Scientist: The target is a replication protein from Morganellaceae, with this sequence: MIYSANFQKWGSADDLKCAKWLFSRKCEVFQEMGLKTPKEPNFTDWANDIRLMTTIDGHTHKEICQFYKRITQDDFWKKNVQCPRTLRAQWDDLTLRLAGKKKITIDSVERDETFRLIWGTGWKPKNKIQELAAIQAKKNGLGRMNEVAGLAAWRGIWQQVAEQVAQEVLL

The starting design is a 78-residue minibinder: SIKERLKRLMERFKSYVEEELRENKKLSREERRKLRHILKLIDRHMKSFEKMSPRQLMKKYLQMKEFIRAFKEEMRRQ

Predicted structure:
Amino acid sequence: MIYSANFQKWGSADDLKCAKWLFSRKCEVFQEMGLKTPKEPNFTDWANDIRLMTTIDGHTHKEICQFYKRITQDDFWKKNVQCPRTLRAQWDDLTLRLAGKKKITIDSVERDETFRLIWGTGWKPKNKIQELAAIQAKKNGLGRMNEVAGLAAWRGIWQQVAEQVAQEVLL
Amino acid sequence: SIKERLKRLMERFKSYVEEELRENKKLSREERRKLRHILKLIDRHMKSFEKMSPRQLMKKYLQMKEFIRAFKEEMRRQ
């Protein structure tokens, strides 16, 4: 059991174990991104937030760890959720976004071929995703980037536009 | 008063910890050190009650009841 000096923040041994696992996963994410290892957090604060997630929100320690693992495998969420407090606050929104992503299939051949073609004269979009992605790519200056950086940025734009188009159809 | 109820709750918690130190022979050296430290924290924290409003004291009372229940449950699991 871990607790603050005034007993306001505390967690069970299992809450602390979960907190340490989340920090270990965060360190792995930073290493994968080539970033410096983050400083060790106040584990009393982390264990307390995990206690609230289990006792008030109704999650299990297994659920919390699995959810954080899933979020950190997504290229877009690695920076936005860095502690249990944020994970708790954004739980419902993150759940909806991950569910939406399971329904979206990306045609990677169409995606990458479109990038090659949008810079030529006479190209016209065949669908809404191509149209919106091309607009965003030109707005962001992707044509002035080197090939590796430009393609990486294009794939991010394509993913974002595909998600937006899918959500608009389903509403 | 709510201040007196909170002080009695903290005194009962202190007595529980003192009894565990006296009677529980399964405690490790590290666990005994942590229990002696918590006795100091209890005494120090009780001094702060004199400056709290009745609303603050009620909130603290409810928080301490929950903490003490969980602390005792954790001690039993060993």
């Amino acid at each position: 059991m871990i607790y603050s000096a005034n007993f306001q923040k505390w967690g069970s041994a299992d809450d602390l174990k979960c907190a340490k696992w989340l920090f270990s996963r965060k360190c792995e994410v930073f290493q994968e991104m080539g970033l410096k290892t983050p400083k060790e957090p106040n584990f009393t604060d982390w264990a307390n937030d995990i206690r609230l997630m289990t006792t008030i929100d109704g999650h299990t320690h297994k659920e919390i760890c699995q959810f954080y693992k899933r979020i950190t495998q997504d290229d877009f969420w690695k920076k936005n959720v860095q502690c249990p407090r944020t994970l708790r606050a954004q739980w419902d929104d993150l759940t909806l976004r991950l569910a939406g992503k399971k329904k979206i299939t990306i045609d990677s051949v169409e995606r990458d071929e479109t990038f090659r073609l949008i810079w030529g004269t006479g190209w016209k979009p065949k669908n809404k995703i191509q149209e919106l992605a091309a607009i965003q790519a030109k707005k962001n200056g992707l044509g002035r980037m080197n090939e590796v950086a430009g393609l990486a940025a294009w794939r991010g734009i394509w993913q974002q536009v595909a998600e937006q188009v899918a959500q608009e159809v389903l509403l | 008063s709510i201040k007196e109820r909170l002080k009695r709750l903290m005194e009962r918690f202190k007595s529980y910890v003192e009894e565990e130190l006296r009677e529980n022979k399964k405690l490790s050296r590290e666990e005994r050190r942590k229990l002696r430290h918590i006795l100091k924290l209890i005494d120090r924290h009780m001094k702060s009650f004199e400056k709290m409003s009745p609303r603050q004291l009620m909130k603290k009372y409810l928080q301490m009841k929950e903490f003490i229940r969980a602390f005792k449950e954790e001690m039993r699991r060993q």

Where do they meet?

Colleague: The binder's second and third helices lie against the target's N-terminal loop and the start of the following helix. There the target offers hydrophobic Met1 and aromatic Tyr3, Phe7 and Trp10, among polar residues such as Asn6, Gln8 and Asp14. All structures and binding effects described here are computed predictions, not laboratory measurements.

Scientist: Take the best design so far as the baseline. What does Lys34Glu do in the binder's second helix, where the lysine only grazes target Tyr3?

Colleague: Predicted binding is greatly reduced, and the binder has no reliable placement. So faint a contact doesn't explain that, though the charge reversal may matter.

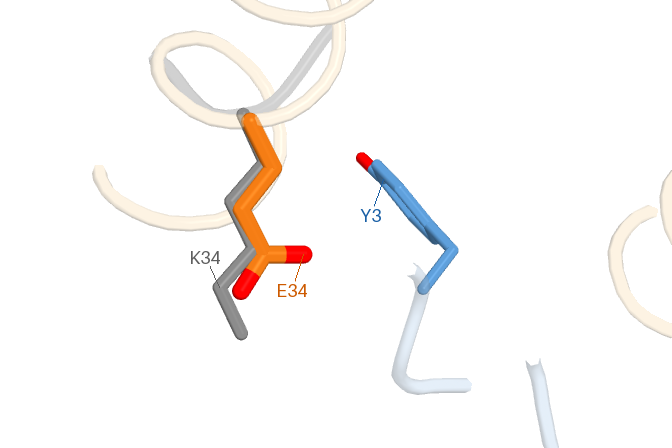
Lys34Glu near target Tyr3, overlaid on the baseline pose, with the old side chain gray, the new one orange and target residues blue. Throughout, dashed lines are the polar contacts of just the one model drawn; some don't hold up in repeat predictions, and the text doesn't count them.

Scientist: In the third helix, binder Phe67 rests against target Met1, Tyr3, Phe7 and Trp10. What about Phe67Ile?

Colleague: It brings a large predicted loss, leaving the pose uncertain. Isoleucine is hydrophobic too, but its short, branched side chain probably cannot span this cluster as a flat ring does.

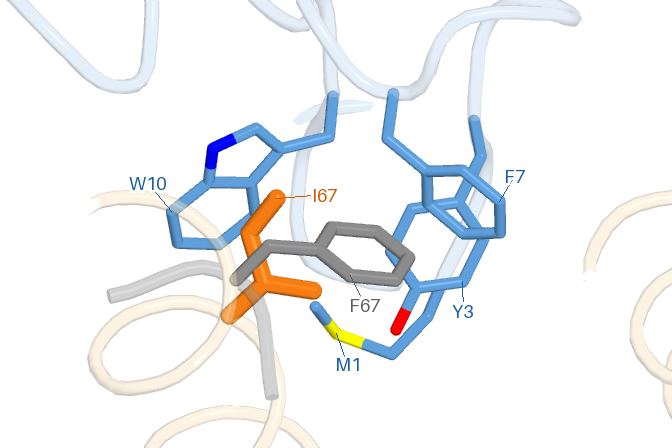
Phe67Ile among target Met1, Tyr3, Phe7 and Trp10.

Scientist: And Phe67Met, putting a flexible chain into that cluster?

Colleague: Predicted affinity decreases sharply. Methionine still meets target Phe7 and Trp10 but loses Met1 and Tyr3, which suggests that covering only part of the cluster is insufficient.

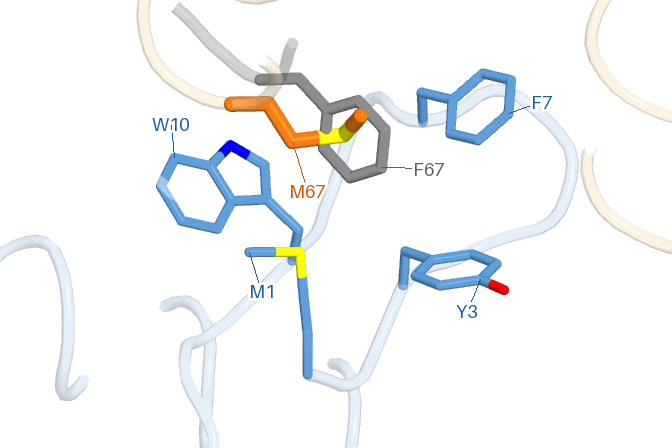
Phe67Met with target Met1, Tyr3, Phe7 and Trp10.

Scientist: A turn earlier, binder Gln63 lies against target Gln8. What happens with Gln63Asn?

Colleague: Predicted binding is improved, and this becomes the baseline. The asparagine hydrogen-bonds to target Trp10 and to the backbone of target Phe7. Being one methylene shorter probably puts its amide at a suitable distance from both. Binder Glu74 also gains a hydrogen bond to the backbone of target Met1.

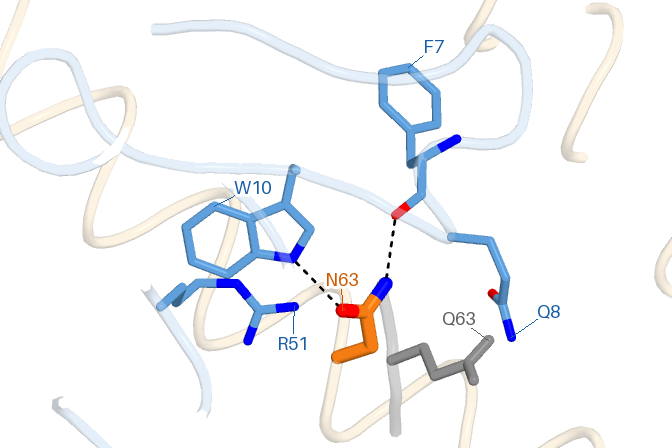
Gln63Asn with target Phe7, Gln8, Trp10 and Arg51.

Scientist: Binder Lys34 still just brushes target Tyr3. How does Lys34Glu fare on this baseline?

Colleague: It is again predicted to bind much worse, with no dependable pose. The cause remains unclear, but binder Asn63 does not compensate for it.

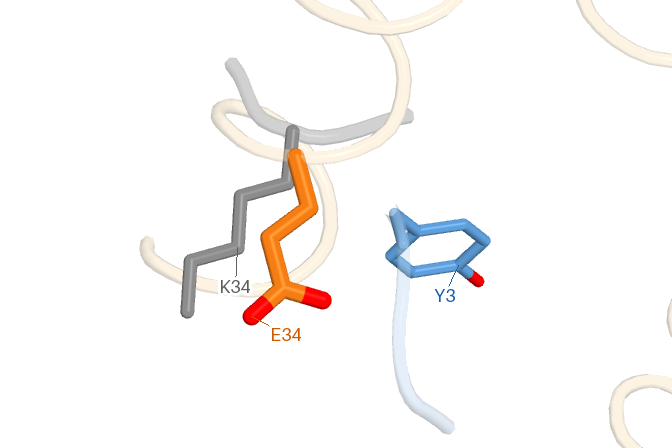
Lys34Glu beside target Tyr3.

Scientist: What about Arg77Lys, near the binder's C-terminus?

Colleague: The arginine forms a salt bridge with target Asp14 in the starting design but hardly reaches it in the baseline. With lysine, predicted binding is essentially unchanged, so arginine stays. Lysine finds no lasting contact, and binder Lys60 loses its hydrogen bond to the backbone of target Asn6. Neither interaction seems to contribute much here.

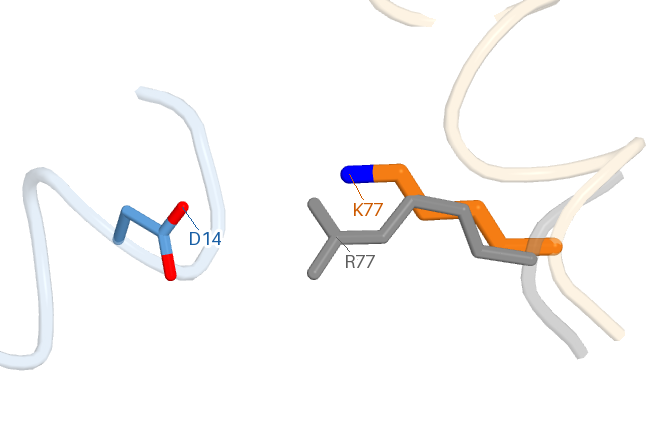
Arg77Lys near target Asp14.

Scientist: What does Phe67Ala do, replacing the ring that touches target Met1, Tyr3, Phe7 and Trp10?

Colleague: The predicted loss is large, and no trustworthy pose emerges. A methyl group presumably leaves a hollow in the interface. Together with isoleucine and methionine, this points to a need for the ring's size and shape.

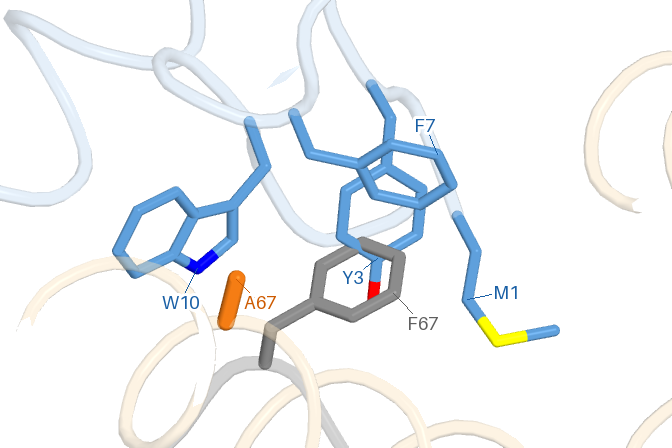
Phe67Ala amid target Met1, Tyr3, Phe7 and Trp10.

Scientist: Binder Met64, in the third helix, presses against target Phe7. What about Met64Ser?

Colleague: Predicted affinity decreases steeply, and the binder cannot be placed with confidence. Small, polar serine probably fails to give that ring the nonpolar cover that methionine provides.

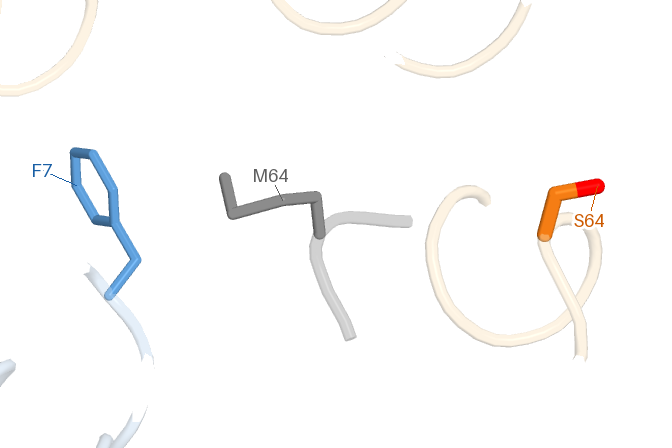
Met64Ser overlaid on the baseline pose beside target Phe7.

Scientist: And Met64Arg, with a long side chain facing the same ring?

Colleague: That design is also predicted to bind far worse, with its placement unresolved. Length alone seems insufficient, and burying a charge beside target Phe7 is probably costly. Methionine stays.

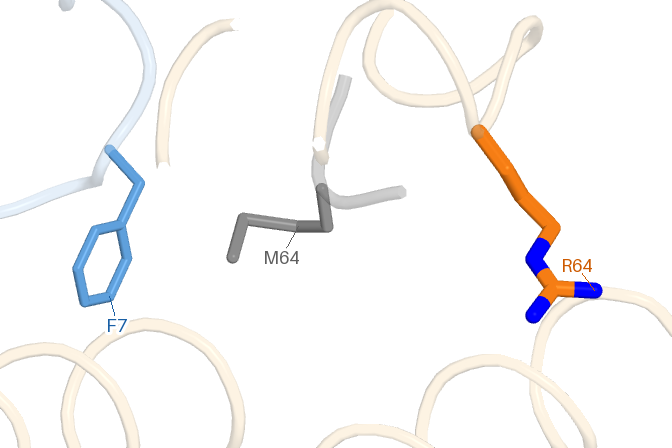
Met64Arg overlaid on the baseline pose next to target Phe7.

Scientist: In the second helix, binder Leu41 contacts target Ala5 and Phe7. What does Leu41Asp do?

Colleague: Predicted binding is about the same, so the baseline keeps leucine. Aspartate gives up target Ala5, retains Phe7, and both touches and hydrogen-bonds to Tyr3. Meanwhile, binder Lys60 loses its bond to the backbone of target Asn6. These gains and losses may cancel.

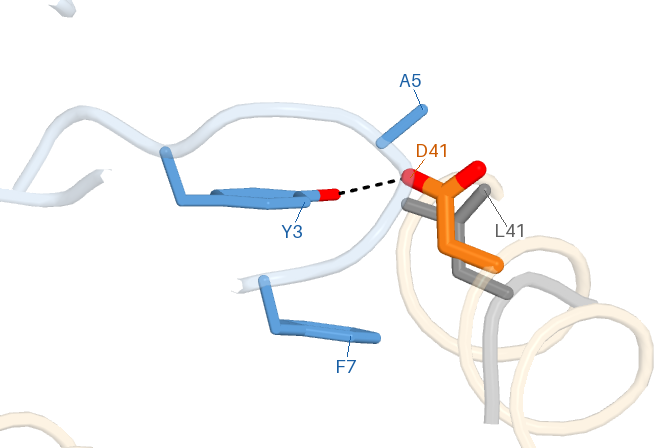
Leu41Asp with target Tyr3, Ala5 and Phe7.

Scientist: And Leu41Met, replacing the same leucine?

Colleague: Predicted binding is reduced. Methionine keeps target Ala5 and Phe7 and adds Tyr3, so the contacts don't account for the loss. Touching more residues does not guarantee a better fit.

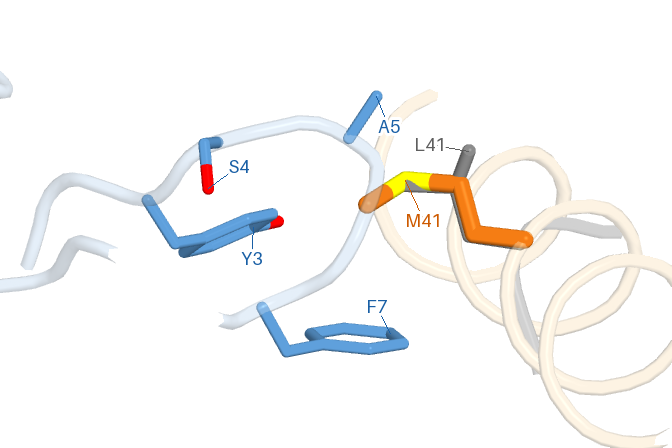
Leu41Met with target Tyr3, Ser4, Ala5 and Phe7.

Scientist: Binder Ala70 sits against target Trp10 from the third helix. What happens with Ala70Met?

Colleague: Predicted affinity increases, and Met70 joins Asn63 in the baseline. The longer side chain keeps target Trp10 and extends to Met1 and Ser12, probably filling space that alanine leaves open. The gain comes even though binder His45 loses its hydrogen bond to the backbone of target Asn6.

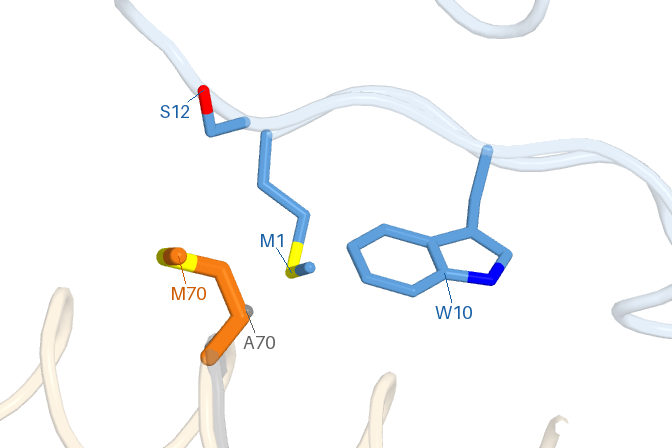
Ala70Met with target Met1, Trp10 and Ser12.

Scientist: Binder Asn63 hydrogen-bonds to target Trp10 and the Phe7 backbone. What does the reversal, Asn63Gln, do now?

Colleague: It causes a large predicted loss. Glutamine makes neither bond and only skims target Gln8. Binder Met70 also loses target Met1 and Ser12, and binder Glu74 loses its bond to the target's Met1 backbone. The asparagine may therefore hold the loop in position for contacts farther along the helix.

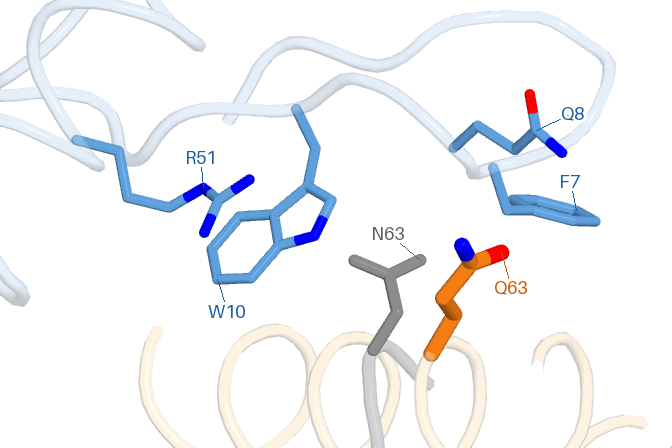
Asn63Gln with target Phe7, Gln8, Trp10 and Arg51.

Scientist: In the second helix, binder Ile38 leans on target Tyr3 and Phe7. What about Ile38Ala?

Colleague: Predicted affinity holds roughly steady, and the baseline stands. Alanine scarcely reaches either ring, so this packing appears dispensable, perhaps because other binder residues still cover them.

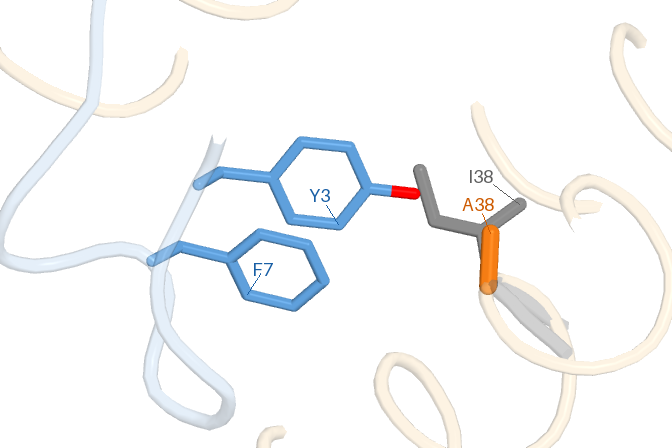
Ile38Ala beside target Tyr3 and Phe7.

Scientist: What does Asn63Ile do, replacing the amide that bonds to target Phe7 and Trp10?

Colleague: Predicted binding is strongly reduced. Isoleucine lies against target Gln8, and its side chain cannot form hydrogen bonds. Since glutamine also fares poorly, the position seems to need both a polar group and a particular reach.

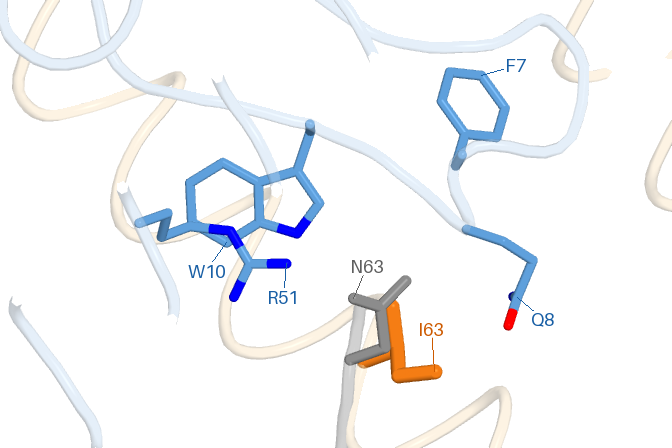
Asn63Ile with target Phe7, Gln8, Trp10 and Arg51.

Scientist: And Ile38Met, where the isoleucine meets target Tyr3 and Phe7?

Colleague: There is no clear predicted gain or loss, so isoleucine stays. Methionine keeps both contacts, yet fares much like alanine, which suggests a tolerant position.

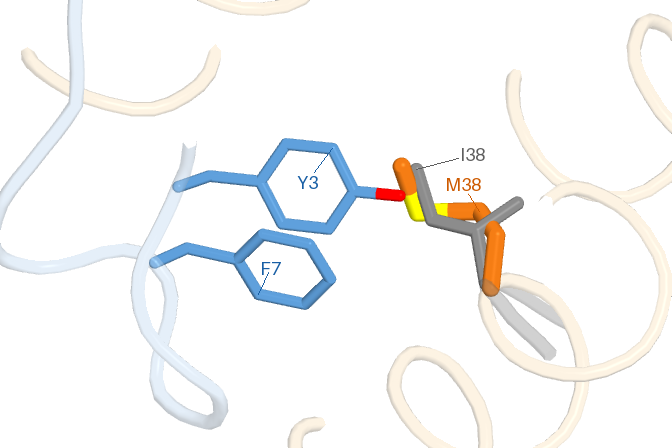
Ile38Met beside target Tyr3 and Phe7.

Scientist: Binder Glu66, in the third helix, lies alongside target Trp10. What about Glu66Asp?

Colleague: Predicted binding is effectively unchanged, and glutamate is retained. Aspartate has the same charge and still touches that ring, so the extra length seems unimportant.

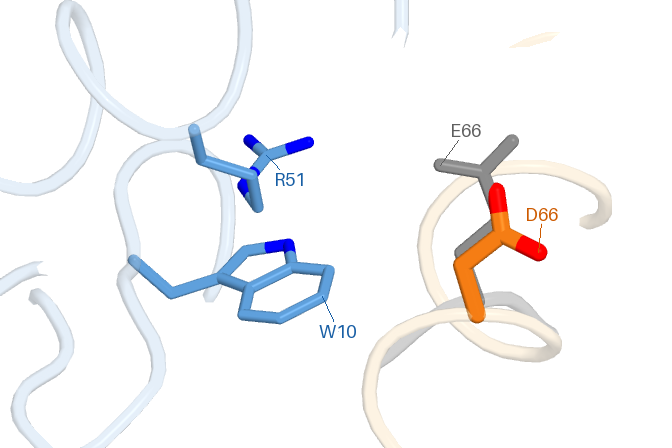
Glu66Asp with target Trp10 and Arg51.

Scientist: Which design is best overall?

Colleague: The one carrying Gln63Asn and Ala70Met. It is predicted to bind better than the starting design, with a confidently modelled interface. Its sequence is: SIKERLKRLMERFKSYVEEELRENKKLSREERRKLRHILKLIDRHMKSFEKMSPRQLMKKYLNMKEFIRMFKEEMRRQ

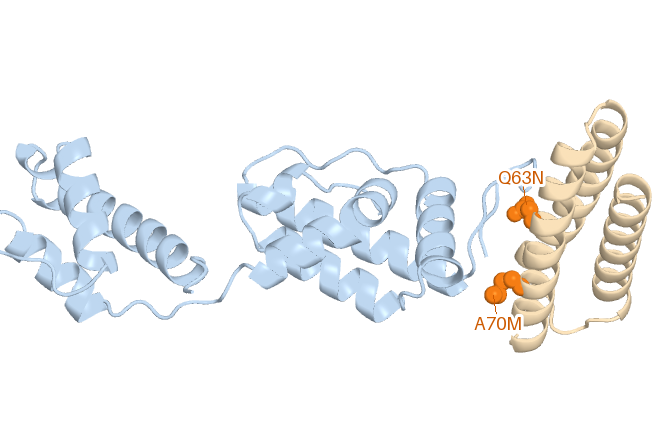
The final complex, with the target pale blue, the binder pale orange and the side chains from Gln63Asn and Ala70Met as orange spheres.

Scientist: So what does this target want from a binder?

Colleague: The predictions favor a third helix that combines close hydrophobic packing with precisely placed hydrogen bonds. On the binder, that means aromatic Phe67 spanning target Met1, Tyr3, Phe7 and Trp10, nonpolar Met64 against target Phe7, and long Met70 reaching target Met1, Trp10 and Ser12. Binder Asn63 supplies the short amide that bonds to target Trp10 and the Phe7 backbone. Binder Ile42, His45, Phe71 and Glu74 also make contact, but no substitution tests their importance.

Binder positions 38, 66 and 77 tolerate the substitutions tried, while position 41 accepts aspartate but does worse with methionine. The predictions argue against glutamate at 34, glutamine or isoleucine at 63, a small polar or positively charged residue at 64, and removing the ring at 67.